# Mutating a nanobody against a TetR-type protein

The target was an HTH tetR-type domain-containing protein from Actinomycetes, and the binder was a 125-residue nanobody.

Target sequence: MVDRAVKNPYPVRMARPRSFDEKQVLNAVRDQFWDAGYAATSLEDLMRVSGLGKGSLYAAFGDKRQLFLRALRSYTDDSHGHLREALAEAPRALDALRMLLEAPIDDSTGADARRGCLMANSTCELGNADPEVLDHAHRTYETSTALIGDCVARAQREGDLPAGADPIALARALLAAQQGLVFMSRTGLDAATLTATARSLAAQLLPDHSGD

Starting binder sequence: EVQLVESGGGVVQPGRSLRLSCAASGFTLSYYEMHWVRQAPGKGLEWIGNIKFGGSTNYNPSLKSLVTISRDDSTNTLYLQMNSLRAEDTAIYYCARERLYLFGPPSKDGGLDSWGKGTLVTVSS

The predicted pose of the binder on its target:
Amino acid sequence: MVDRAVKNPYPVRMARPRSFDEKQVLNAVRDQFWDAGYAATSLEDLMRVSGLGKGSLYAAFGDKRQLFLRALRSYTDDSHGHLREALAEAPRALDALRMLLEAPIDDSTGADARRGCLMANSTCELGNADPEVLDHAHRTYETSTALIGDCVARAQREGDLPAGADPIALARALLAAQQGLVFMSRTGLDAATLTATARSLAAQLLPDHSGD
Amino acid sequence: EVQLVESGGGVVQPGRSLRLSCAASGFTLSYYEMHWVRQAPGKGLEWIGNIKFGGSTNYNPSLKSLVTISRDDSTNTLYLQMNSLRAEDTAIYYCARERLYLFGPPSKDGGLDSWGKGTLVTVSS
């Protein structure tokens, strides 16, 4: 995703009543946690990437754990906002559902290609030890399921998917498949193989309703 | 392999119109938010606008009345229509693909992960 300030310099924040932009700080610390994980991220790392001293960081966000939870929540809120927008913008709901699976895993520079999903990564690292991380993961999956399920129901009403299919069950299958593809991208699997896998999953889960 | 190839540039008289093309291969263009960006001689990059997955567009306010972004999904091609060209529109014009935020992290560089080589537009009498 392009940083909105760089991509569109004109519709920027008009007022800054504080000495820093909380969203910019949250994005920077999110990236640090995404790259290194929770345990391997030090307070000094957080100060470096945020540009804030210890006092400012703690006054605004609390300790490392609270800062992480804020960054994680910001990540999932942004992801859900983008998902909601993409599903709503699609001329046909089936196109959006296929996009969820068929769009290639982002094949940028090598470092970014293996980042995976911050929510899934955090569940793996912290889910057994931190009930708030686990609860947030559950809520994140529920929200994603609901959004995708509404899109499945819309595809059924549009005539592109069979009316008898359970929208929530299919939404969970699509979400599991999408998360699996994102996880597999972390293993160094090449883009062509990931694309072929996504197309196979789409063919199995979202059959062509045009009468093929 | 992801590729973006711009075309349609050249020398054009002030006041005329020009349409640039960006042929995409290796990915489904309509799944991505696509951008047009330009760089005038000796200047930095200037964002022109984008087109989102659903077809909605946003434009740099200073260029909004002069440009239109569209795409043709059947030919996997992005377009930039420019009207009432001025000498200050002389630039190299690039198309770029925005990384899908839904499936992975944004790039540390703001998420434009693939760029074309650009096409030169020269506006002169």

Residues are numbered sequentially along each chain, not by an antibody scheme. At the start, binder F53 in CDR2 and L102 and F103 in CDR3 lay against a largely helical, nonpolar site that included target L83, A86, A96, M99 and L100. Binder R99 formed salt bridges with target loop residues D106 and D112, while the framework met the target's N-terminal segment around K7.

Nothing was assayed: every structure and every change in binding is a model's prediction. Each round mutated the best design so far, called the template.

## Round 1: Positions 105 and 111

Mutating P to S at position 105 and G to D at position 111 produced tighter predicted binding than the starting design showed. Binder P105 had rested on target W34 and R115. In a shifted pose, the more flexible, polar serine hydrogen-bonded to target D78 and made a backbone hydrogen bond with R30. Binder D111 gained a backbone hydrogen bond with target D3 despite their like charges. Either mutation could have been responsible, and both entered the template.

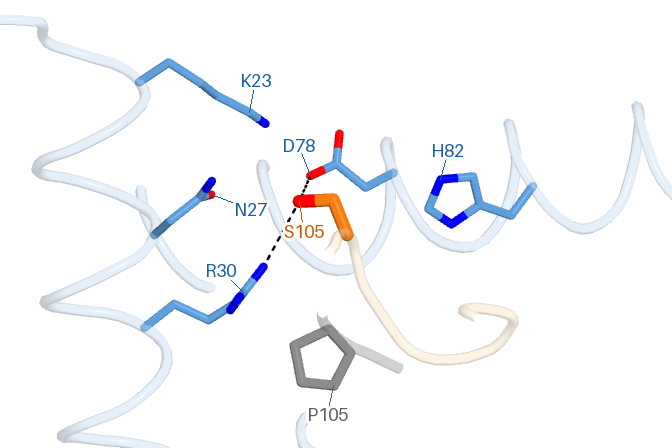
P to S at position 105 near target R30 and D78, with the old side chain gray and overlaid on the new pose, the new one orange and target residues blue. Only one of the repeated predictions is pictured each time, with dashes for its possible hydrogen bonds; some don't hold up in repeat predictions, and the text doesn't count them.

## Round 2: Positions 28 and 101

T to S at position 28 with Y to F at position 101 rendered the binder less potent in predicted binding. Binder T28's faint contacts with target E102 and R199 vanished. Lacking the hydroxyl, binder F101 spread across target Y75, D78, S79 and H82 but lost a backbone hydrogen bond with H82. The pose also moved, obscuring which mutation was costly, and neither was kept.

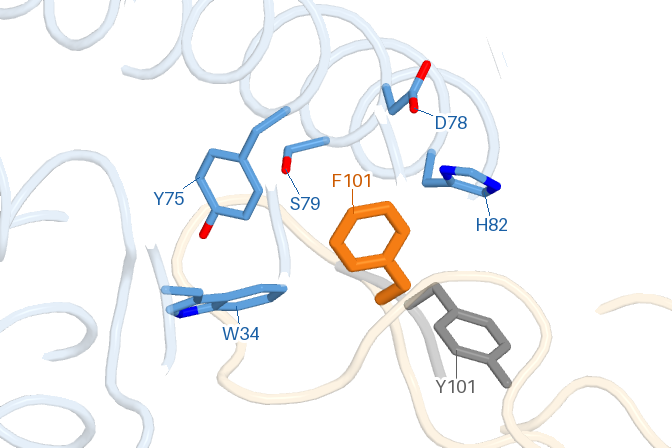
Y to F at position 101, with target Y75, D78, S79 and H82.

## Round 3: Positions 102 and 109

The variant with L to V at position 102 and D to Y at position 109 was predicted to bind far less tightly than the template, and was dropped. Binder L102 had lightly touched target residues including L83 and M99, and binder D109 had grazed target D3. Shorter, branched valine may fit that nonpolar surface poorly, but no reliable pose emerged to support an explanation.

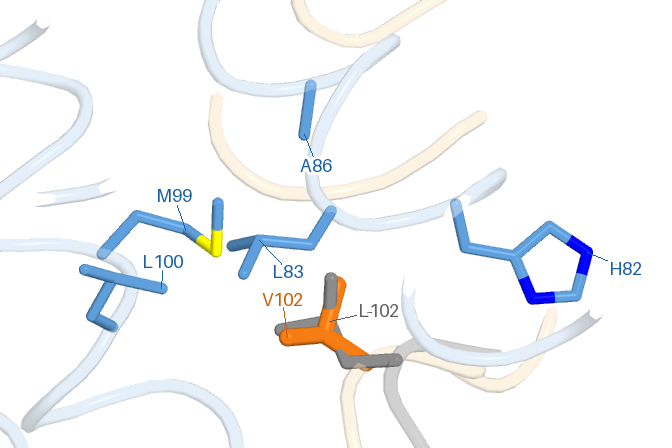
L to V at position 102, with target L83, A86 and M99.

## Round 4: Positions 31 and 110

After Y to F at position 31 and G to I at position 110, predicted binding deteriorated sharply, so the template stood. Phenylalanine lacks the hydroxyl available to binder Y31 for its hydrogen bond with target E102, and isoleucine added bulk where glycine had skimmed target D3. Either could have mattered, but the complex could not be modelled with confidence.

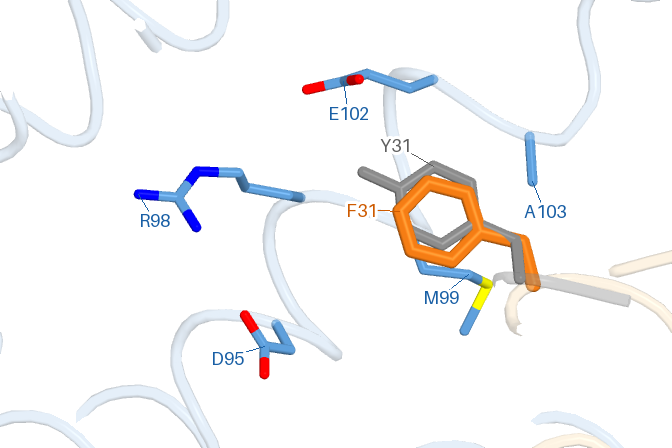
Y to F at position 31, with target M99, E102 and A103.

## Round 5: Positions 31 and 104

Y to W at position 31 and G to V at position 104 produced looser predicted binding, and were discarded. Tryptophan preserved the packing on target M99, E102 and A103, but not the hydrogen bond to E102. Valine reached target W34 while giving up glycine's backbone hydrogen bonds with target S79 and H82. The added nonpolar bulk apparently did not repay those losses.

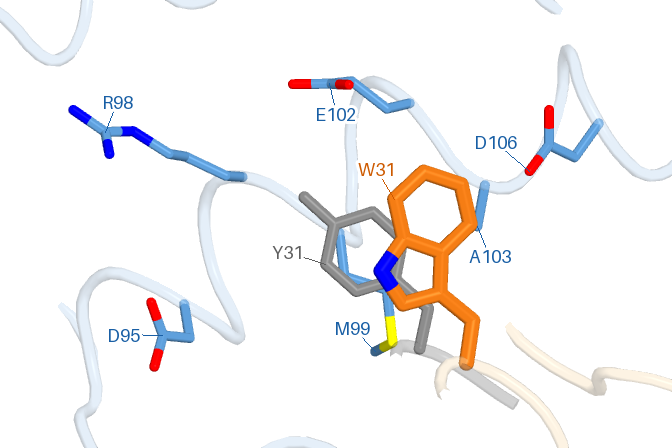
Y to W at position 31, with target M99, E102 and A103.

## Round 6: Positions 27 and 32

F to R at position 27 and Y to H at position 32 left the binder less potent in the model, and the template was retained. Arginine gained a salt bridge with target D106, but the shorter histidine lost tyrosine's packing on target A103 and its hydrogen bond to that backbone. An aromatic residue at position 27 often supports CDR1, so loop shape may also have suffered.

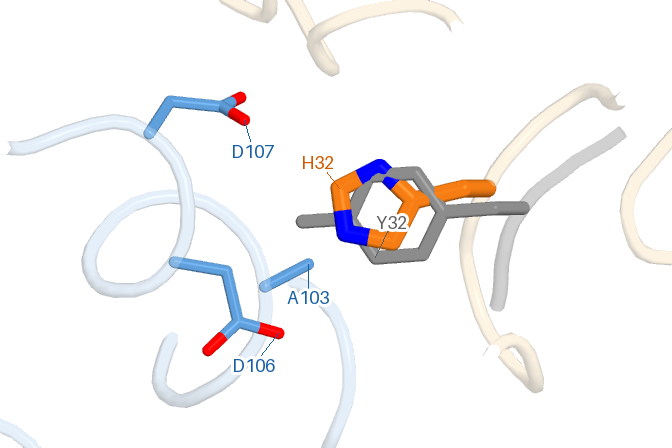
Y to H at position 32, with target A103, D106 and D107.

## Round 7: Positions 35 and 109

By prediction, the variant with H to Y at position 35 and D to E at position 109 might well bind as tightly as the template. Binder residue 35 exchanged packing on target K7 for packing and a hydrogen bond with N8. Binder residue 109 stayed peripheral, brushing target K7 and R18 instead of D3. The exchanges seemed to balance, and neither mutation was adopted.

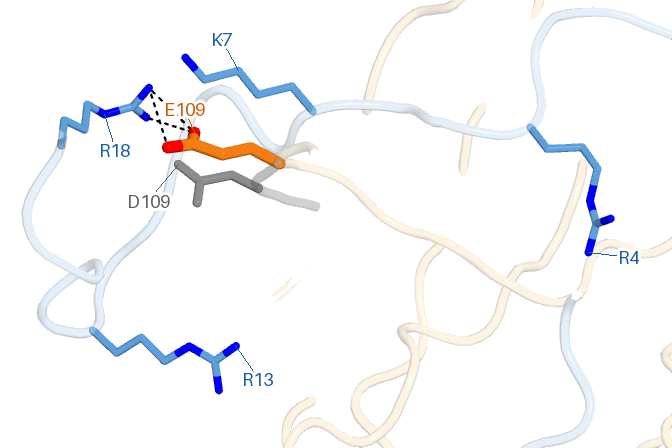
D to E at position 109, with target K7 and R18.

## Round 8: Positions 32 and 104

Following Y to L at position 32 and G to A at position 104, computed binding remained comparable, and the template was unchanged. Leucine lost the contacts with target A103 but settled against target P104. Alanine met target W34 and Y75 while keeping the backbone hydrogen bond with S79 that valine had lost, suggesting room for a methyl group.

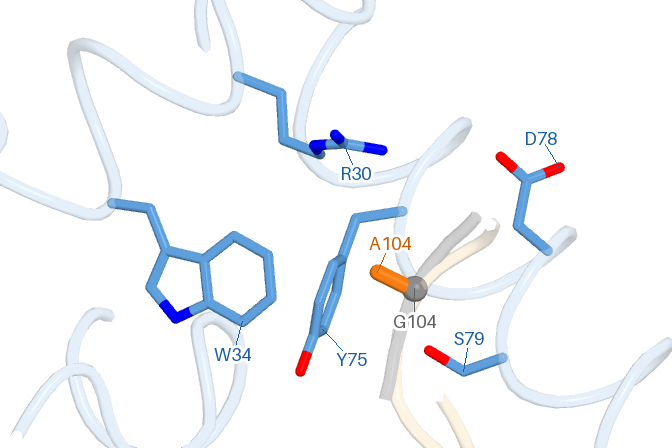
G to A at position 104, with target W34, Y75 and S79.

## Round 9: Positions 105, 111, 112 and 113

S to G at position 105, D to E at position 111, L to S at position 112 and D to L at position 113 together produced tighter predicted binding. Binder S105's hydrogen bonds disappeared, as did the backbone bonds from binder residues 111 and 112 to target D3. However, two like-charge pairings also went: binder D111 with target D3, and binder D113 with target D107. The new L113 leaned on target K7. Reduced repulsion plausibly helped, although no mutation was isolated, and all four were carried forward.

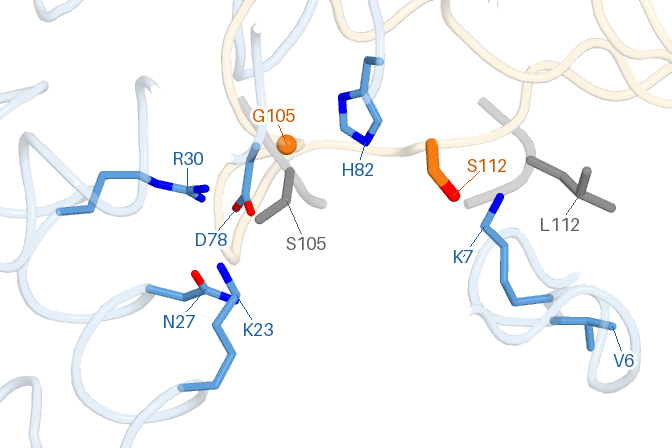
S to G at position 105 and L to S at position 112, with target V6, K7, R30 and D78.

## Round 10: Positions 53 and 104

F to M at position 53 with G to K at position 104 lowered the binder's predicted potency, and neither was kept. Binder F53 had covered target A86, A90, P91, D95, A96 and M99, whereas the narrower methionine reached only A90, D95 and M99. Lysine, like valine earlier, lost the backbone hydrogen bonds with target S79 and H82, consistent with limited space at binder position 104.

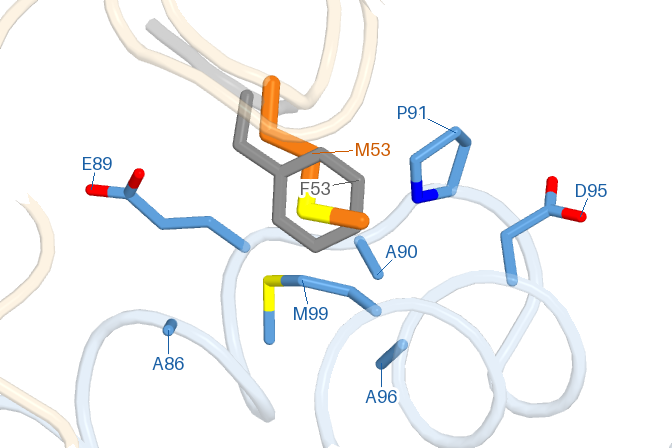
F to M at position 53, with target A90, D95 and M99.

## Round 11: Positions 100 and 101

The variant combining L to R at position 100 with Y to F at position 101 was expected to bind more tightly, and became the template. Leucine had touched target M99, and the longer arginine reached A103 as well. Binder F101 lost its packing on target H82 but this time kept the backbone hydrogen bond. Since the same mutation had accompanied a decline in round 2, either arginine supplied the gain or phenylalanine's effect depended on its surroundings.

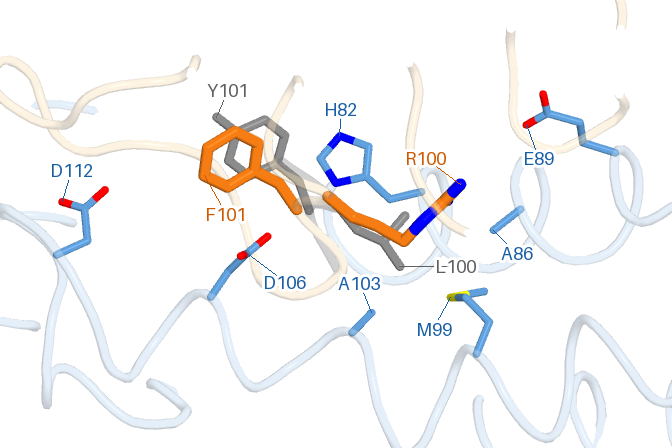
L to R at position 100 and Y to F at position 101, with target H82, M99 and A103.

## Round 12: Positions 98 and 108

After E to K at position 98 and K to P at position 108, modelled binding deteriorated, and the pair was set aside. Proline exchanged lysine's backbone hydrogen bond with target D31 for packing on R30 and W34. Binder residue 98 had no stable target contact before or after, so any cost of reversing its charge was probably indirect.

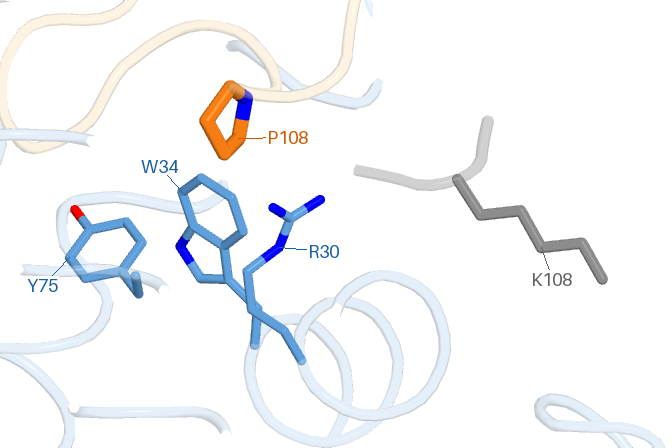
K to P at position 108, with the old binder overlaid on the new pose beside target R30 and W34.

## Round 13: Positions 53 and 108

F to Y at position 53 with K to P at position 108 produced much looser predicted binding, so the template stayed. Tyrosine lost phenylalanine's contacts with target P91, D95, A96 and M99, perhaps because its hydroxyl was hard to bury in that mostly nonpolar patch. Proline again lost the bond with target D31 and only grazed R30.

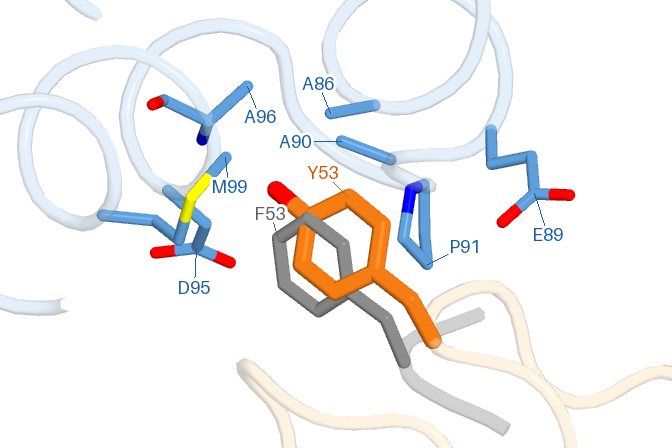
F to Y at position 53, with target A86, E89, A90 and M99.

## Round 14: Positions 99 and 108

R to K at position 99 and K to P at position 108 rendered the binder less potent by prediction, and were not adopted. Binder R99 had formed salt bridges with target D107 and D112 and a hydrogen bond to the D106 backbone. Lysine merely rested on D107, suggesting that charge alone could not replace arginine's forked headgroup. Proline made only glancing contact with target R30 and H82.

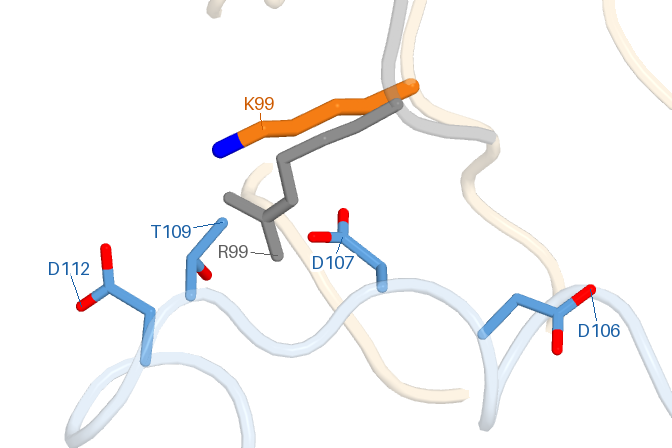
R to K at position 99, with target D106, D107 and D112.

## Round 15: Positions 108 and 110

The variant with K to P at position 108 and G to D at position 110 was predicted to bind more tightly than the template, and both mutations were kept. In a shifted pose, proline left target D31, nestled against W34, Y75 and D78, and made a backbone hydrogen bond with H82. Its ring suits such aromatic neighbours. Binder D110 lay near the like-charged target D112, so its own contact did not explain the gain. Proline had accompanied declines with three other partners: those may have been harmful, or aspartate may have reshaped the loop favorably.

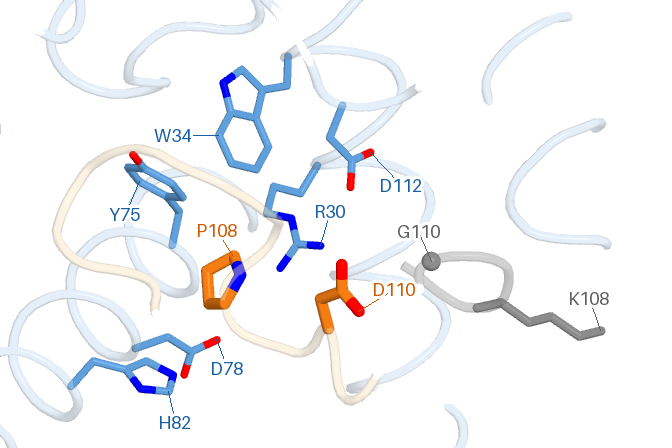
K to P at position 108 and G to D at position 110, with the old binder overlaid on the new pose beside target W34, Y75, D78, H82 and D112.

## The final design and what the target favors

The round 15 design was the best overall, with far better predicted binding than the start. It carried the new residues R100, F101, G105, P108, D110, E111, S112 and L113, all in CDR3.

Final binder sequence: EVQLVESGGGVVQPGRSLRLSCAASGFTLSYYEMHWVRQAPGKGLEWIGNIKFGGSTNYNPSLKSLVTISRDDSTNTLYLQMNSLRAEDTAIYYCARERRFLFGGPSPDDESLSWGKGTLVTVSS

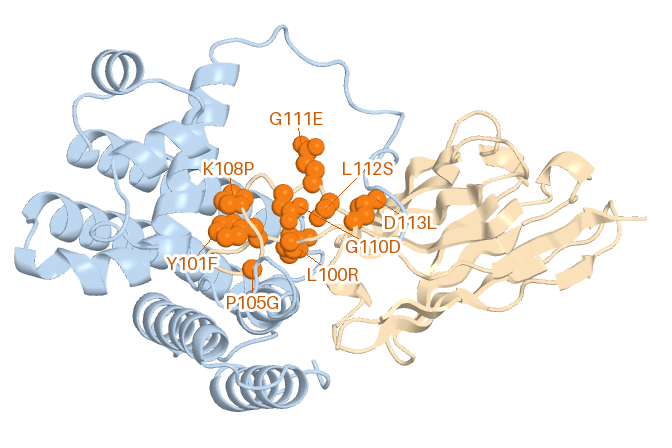
The final complex, with the target pale blue, the binder pale orange and side chains that differ from the start as orange spheres.

The predictions favor nonpolar side chains at the heart of the interface. Binder F53 covered the target patch from E89 to M99, F101 and P108 shared target Y75, L102 met target L83 and M99, and F103 reached target H80, C117 and T140. Binder V37, L45 and W47 held the target's N-terminal segment.

Around this core, they favor matched polar groups: binder tyrosines 31 and 32 hydrogen-bonding to target E102 and D106, binder arginines 97 and 100 pairing with target D107 and E89, and binder D109 pairing with target R30. Binder position 104 appears to suit glycine or alanine, and position 113 an uncharged residue.

Because mutations always came in groups, the cautions are inferences. In the binder, the predictions discourage replacing F27, Y31, F53 or R99, reversing the charge at position 98, shortening L102, and placing a bulky side chain at position 104 or a large nonpolar one at position 110.